The target was a DUF5615 domain-containing protein from Chloroflexota, possibly a single domain of a larger chain. Its site centered on a largely nonpolar helical face (L43, A44, W46, L47, H48, K50, A51, V52), flanked by the loop from V33 to T41 and by L67, Q70 and D71.

Target sequence: MSLRLYLDDCAFSHVLRRLLREAGHDVETPADVVPPLTGKTDLAHWLHAKAVGRVILTRNPKDFEALHTQDPVHSGVLAIDLDNDPTRDMHHRDVVRAIANLEATGVTIAGGFWSLNSYRW

The starting design, a 94-residue minibinder, met this site with its first two helices and served as the initial template: MSEIERKVQEAISELVLLADELGKSPLTLQLQAFSLIAEYLQAGAGDPERERARQARFYRVAKEMADELRSGDPSEVLVKYADELRRMIREESQ

Folding the sequences together gives this model.
Amino acid sequence: MSLRLYLDDCAFSHVLRRLLREAGHDVETPADVVPPLTGKTDLAHWLHAKAVGRVILTRNPKDFEALHTQDPVHSGVLAIDLDNDPTRDMHHRDVVRAIANLEATGVTIAGGFWSLNSYRW
Amino acid sequence: MSEIERKVQEAISELVLLADELGKSPLTLQLQAFSLIAEYLQAGAGDPERERARQARFYRVAKEMADELRSGDPSEVLVKYADELRRMIREESQ
Repeated sequence: MSLRLYLDDCAFSHVLRRLLREAGHDVETPADVVPPLTGKTDLAHWLHAKAVGRVILTRNPKDFEALHTQDPVHSGVLAIDLDNDPTRDMHHRDVVRAIANLEATGVTIAGGFWSLNSYRW
Repeated sequence: MSEIERKVQEAISELVLLADELGKSPLTLQLQAFSLIAEYLQAGAGDPERERARQARFYRVAKEMADELRSGDPSEVLVKYADELRRMIREESQ
């Protein structure tokens, strides 16, 4: 299965983008947008992803969780959180696997706020 | 990506940048307008010719909206274009 993803500024990594694309996802970053959204507010990223139908992938879950609470109409939010045990922090391959595991559950991703940390099987 | 798809993406980004500059205007109006944009652009799978026509129509409306946001009252413009988008969505479901 593949997702149309939008990586926020905090989630962006050349390695993560490459691995997600190798897994078959359609990945957009703020720099890929014309004019670019690099360095803009979380609201800017939110409005963009909502309008173009992309699932947000973020390492800054607090601000996007607040937006989700106010605005449940979107294509979905995938959050990467730091673990209280730093030895369990998600590497890039863990993120890719967690997305695949989430997809395998068959849930409707749209409208949801999903912690990828819960899907690291 | 087709030429019209690229123009639509650019128009959306321009609107996002204008809305970002309006960050103190009513957040509810911004969220509503962009939800309607999403609904219009994602309405109906199917006929590529109708898809291109819908995209072309949106592009023209988005450029007008952007122009009005630059020179008018943001709250009034967001309400006006939310109403316009609702009408466009209704017309697509006929």

All structures and effects reported here were computed from a model and, though plausible, have not been verified by measurement.

E14P+F34Y+Q42M was computed to be about neutral. Binder F34 had rested on target L47, whereas in the variant's altered pose Y34 lay against target L43, W46, L67 and D71, hydrogen bonding to W46 and D71. Positions 14 and 42 lost marginal contacts with target P35 and G53. The different arrangement brought no net gain, and the template was retained.

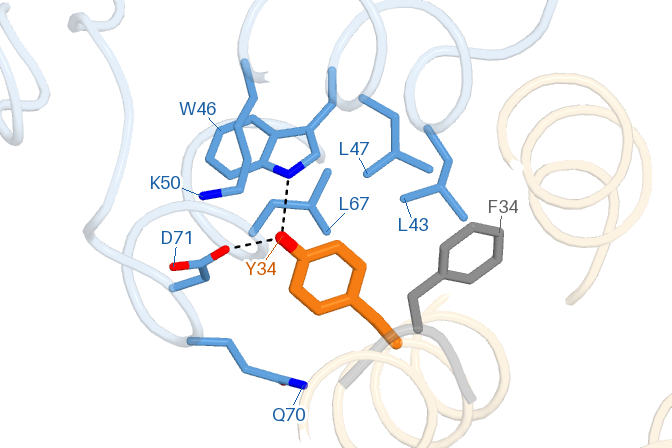
F34Y near target W46, L47 and D71, with the earlier binder overlaid on the new pose (old side chain gray, new one orange, target residues blue). The close-ups each come from a single predicted structure, whose polar contacts are dashed; only those that persist from model to model count as bonds in the text.

L31K was expected to be a much weaker binder. The leucine had lain against target D71, and with lysine the complex could not be modelled reliably. A nearby acid was evidently not enough to make a long, positive side chain suitable here.

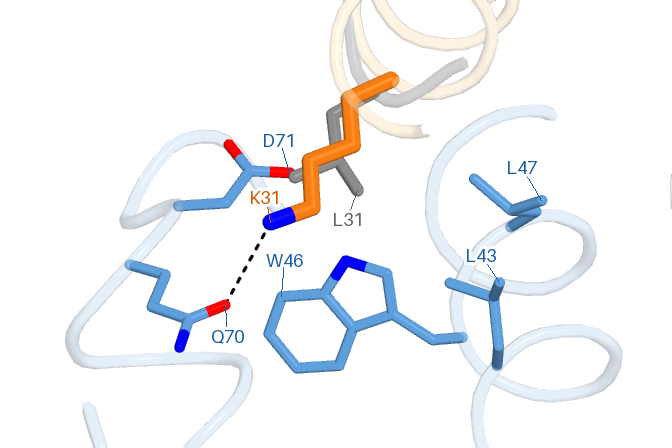
L31K with target L43, W46, L47, Q70 and D71.

Q30M was computed to be strongly unfavorable. Binder Q30 had only grazed target L43 and L47, yet the methionine variant had no dependable placement. Those slight contacts did not explain the loss.

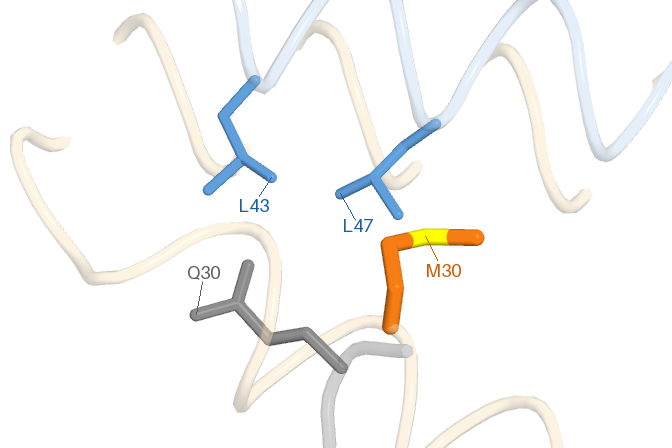
Q30M beside target L43 and L47.

V16F was expected to bind far more weakly. The valine had nestled among target L37, A44, L47 and H48, and its replacement left the binding mode uncertain. An aromatic ring was probably too large for this enclosed space.

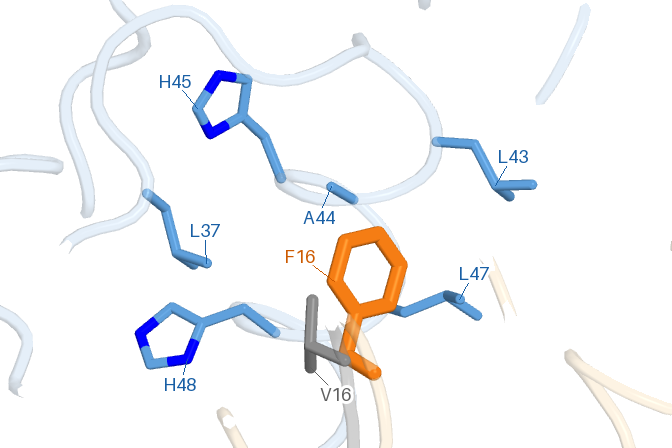
V16F among target L37, A44, L47 and H48, overlaid on the earlier pose.

For L17R+L31E+F34V, the computed effect was highly unfavorable, and no reliable complex emerged. Binder L17 had covered target P35, L37 and K40, while L31 and F34 had met target D71 and L47. The substitutions brought charges near like charges (K40 and D71) and shrank a hydrophobic contact, any of which could have contributed.

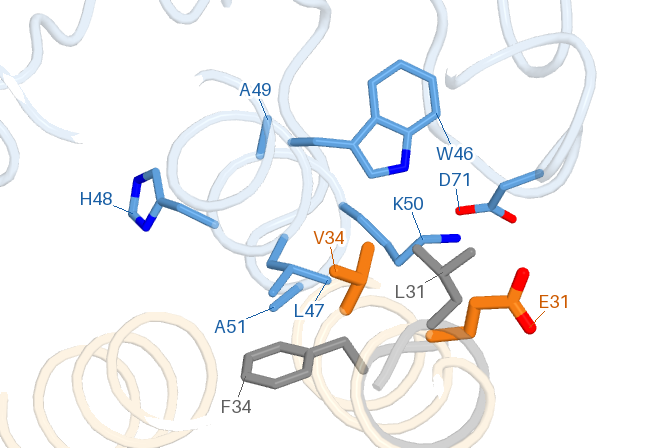
L31E and F34V near target L47, K50 and D71, overlaid on the earlier pose.

E10W+V16T+D20F was expected to be a far weaker binder. W10 still met target V34, but T16 kept only target A44, losing L37, L47 and H48. F20 touched target T41 without the aspartate's hydrogen bond or its contact with A44. Poorer burial at position 16 and the missing bond were both plausible causes.

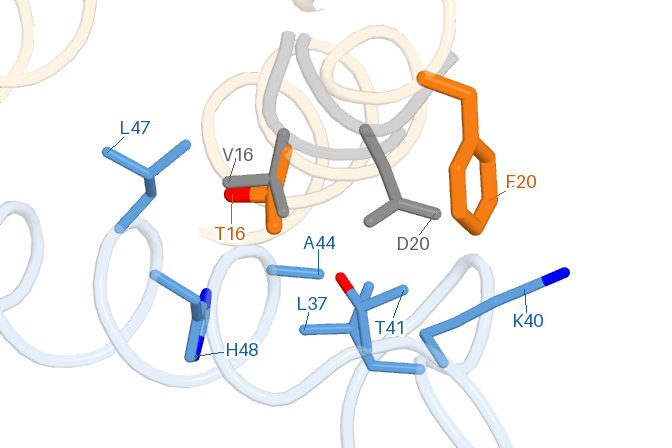
V16T and D20F with target L37, T41, A44, L47 and H48.

L41D was computed to be very unfavorable. Binder L41 had only brushed target A51, but the aspartate variant could not be positioned with confidence. A charge may have been costly beside that nonpolar patch, or may have disturbed the binder's own packing.

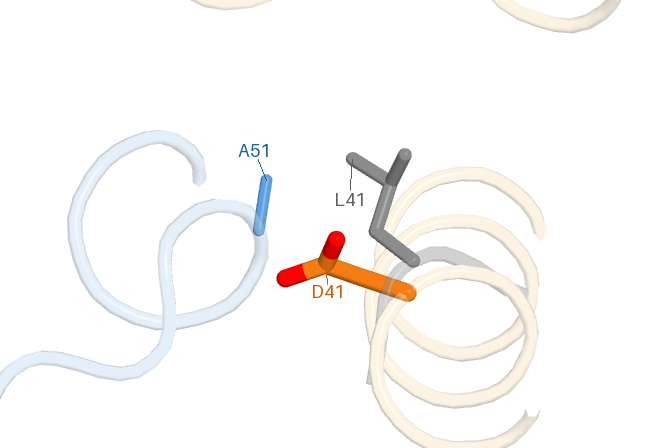
L41D near target A51, overlaid on the earlier pose.

E84R was expected to be a stronger binder and became the template. Position 84, in the binder's fourth helix, made no persistent target contact with either side chain, so contacts did not account for the gain. The charge reversal may have acted through the binder's fold or its overall electrostatics.

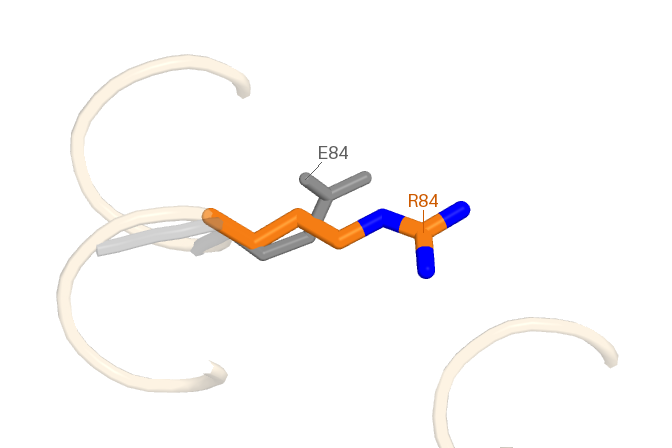
E84R, with no target residue close enough to be drawn.

On this template, E10D+V16T+A38D was computed to be strongly unfavorable and yielded no trustworthy pose. Binder E10 had met target V34, V16 had filled the space beside target L37 and L47, and A38 had sat against target K50 and A51. Added polarity at the last two positions may have been costly to bury, although neither substitution was isolated.

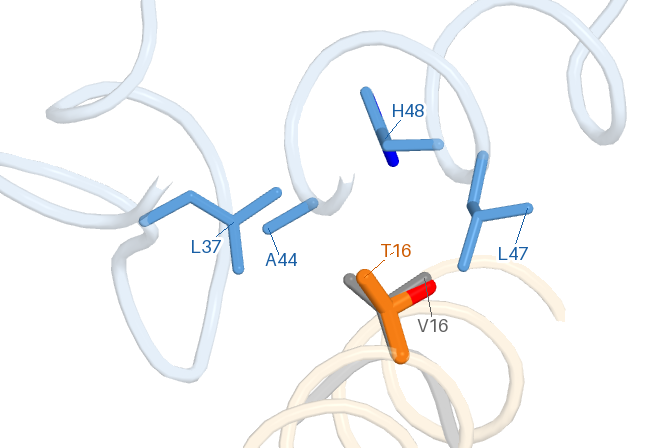
V16T among target L37, A44, L47 and H48, overlaid on the earlier pose.

F34M was expected to be a much weaker binder. Methionine preserved the contact with target L47 and also reached K50 and A51. Elsewhere, binder L31 gained target K50, while binder V16 lost target L37 and binder A38 lost K50. A flexible chain apparently substituted poorly for the flat, rigid ring, despite touching more residues.

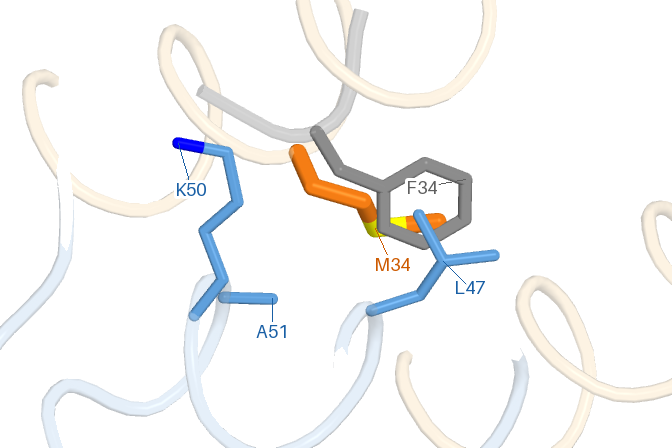
F34M against target L47, K50 and A51.

With Q9F+F34Q+A38I, computed binding was far weaker and the placement uncertain. Binder Q9 had lightly touched target E28, V34 and V52. A polar amide in place of the ring on target L47 was a likely liability, though added bulk at position 9, or at position 38 against target K50 and A51, could also have mattered.

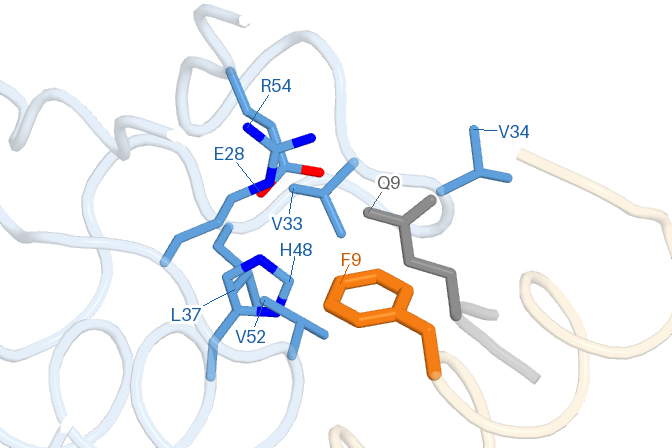
Q9F near target E28, V34, V52 and R54, overlaid on the earlier pose.

Q9H+S13K+L41V was computed to be highly unfavorable, with no well-defined complex. Binder S13 had lain against target P35 and hydrogen bonded to its backbone, a close approach that a long lysine would probably not reproduce. Q9 and L41 had made only slight contacts, but their replacement could not be excluded as a cause.

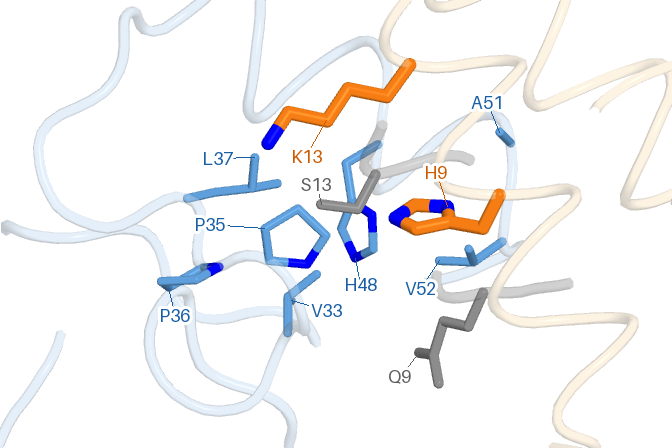
S13K and Q9H near target P35, L37 and V52, overlaid on the earlier pose.

Q9R+T28P+L31N was expected to be a stronger binder and was carried forward, together with E84R, as the template. R9 turned a glancing contact into a salt bridge with target E28, although it also approached the positive target residues R4 and R54. N31 kept the contact with target D71, added K50 and hydrogen bonded to W46, suggesting that a short, neutral amide suited this spot better than the charged residues tried there. Position 28 made no lasting target contact before or after.

Neighboring contacts also shifted. Binder L27 moved from target L43 to L67, binder Q30 settled onto target L47, and binder I12 and A38 lost target A51 and K50, respectively. The new polar interactions may have driven the gain, but no single substitution could be credited.

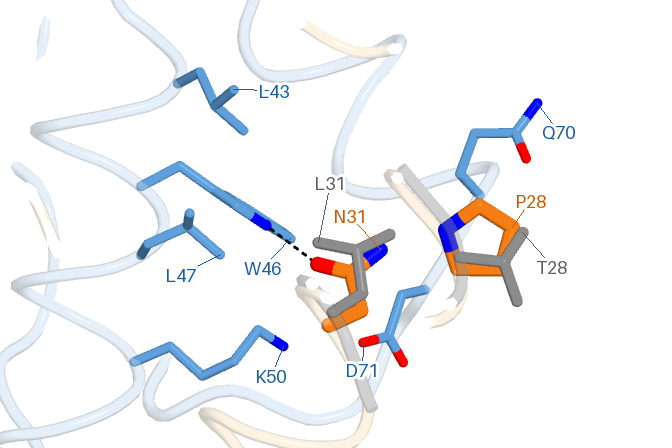
L31N and T28P with target L43, W46, L47, K50, Q70 and D71.

D20L was computed to be strongly unfavorable. The aspartate had contacted target T41 and A44 and hydrogen bonded to T41, and with leucine the model found no convincing pose. Because leucine is similar in size but nonpolar, the result suggested that the polar interaction mattered.

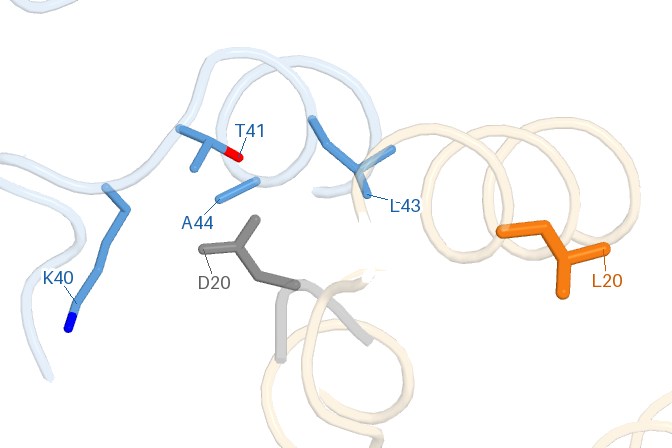
D20L near target K40, T41 and A44, overlaid on the earlier pose.

E14D+D20G+F34Q was expected to be a far weaker binder and could not be placed reliably. Binder E14 had been peripheral, just reaching target P35. The other two substitutions removed the side chain that bonded to target T41 and the ring that covered target L47, and either loss might have sufficed.

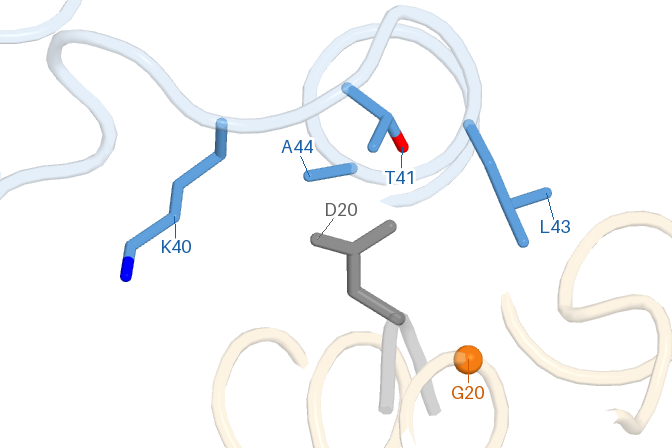
D20G near target K40, T41 and A44, overlaid on the earlier pose.

For F34A, the computed outcome was very unfavorable, and the binding mode was unresolved. A methyl group presumably could not cover target L47 as the ring had. Of all replacements at this position, only the aromatic tyrosine had appeared in a variant that matched its template.

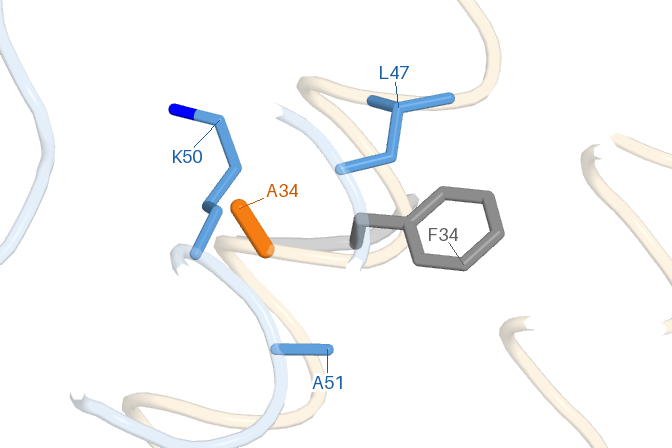
F34A near target L47, K50 and A51, overlaid on the earlier pose.

E10K+L17E+A19L was expected to be a much weaker binder. E17 formed a salt bridge with target K40 and kept P35, but lost the leucine's contact with L37. K10 only skimmed target V34 and P35, L19 lost the alanine's faint contacts with target L43 and L47, and binder I12 regained target A51. The new ion pair apparently did not offset the combined cost, which may have included poorer nonpolar packing along the target loop.

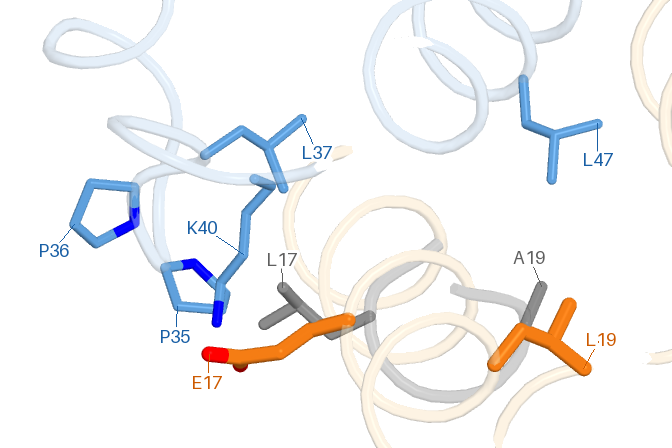
L17E and A19L with target P35, L37, K40 and L47.

The best design overall carried Q9R+T28P+L31N+E84R. It had a confidently modelled interface and was expected to be a much stronger binder than the starting design.

Final sequence: MSEIERKVREAISELVLLADELGKSPLPLQNQAFSLIAEYLQAGAGDPERERARQARFYRVAKEMADELRSGDPSEVLVKYADRLRRMIREESQ

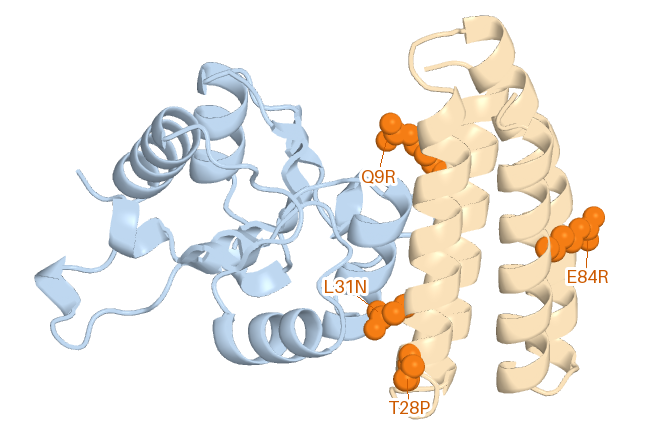
The final complex, with the target pale blue, the binder pale orange and the side chains that differ from the start as orange spheres.

Taken together, the predictions favored a closely fitted hydrophobic center bordered by specific polar contacts. The center called for a compact nonpolar residue at binder position 16, among target L37, A44, L47 and H48, and an aromatic ring at position 34, against target L47. Around it, the best design had aspartate at position 20 bonding to target T41, leucine at 17 along the target loop, serine at 13 and 35 bonding to the target P35 backbone and K50, and alanine at 38 against target A51. Support for positions 13, 17 and 38 came only from combined substitutions, and position 35 was never varied.

Arginine at binder position 9 facing target E28, proline at 28 and asparagine at 31 facing target W46 were favored as a set, and arginine at 84 was favored without any steady target contact. The predictions argued against a bulky ring at 16, a nonaromatic side chain at 34, a nonpolar one at 20 and lysine at 31. They also disfavored methionine at 30 and aspartate at 41, so light contact with the target did not mean that a position was free to change.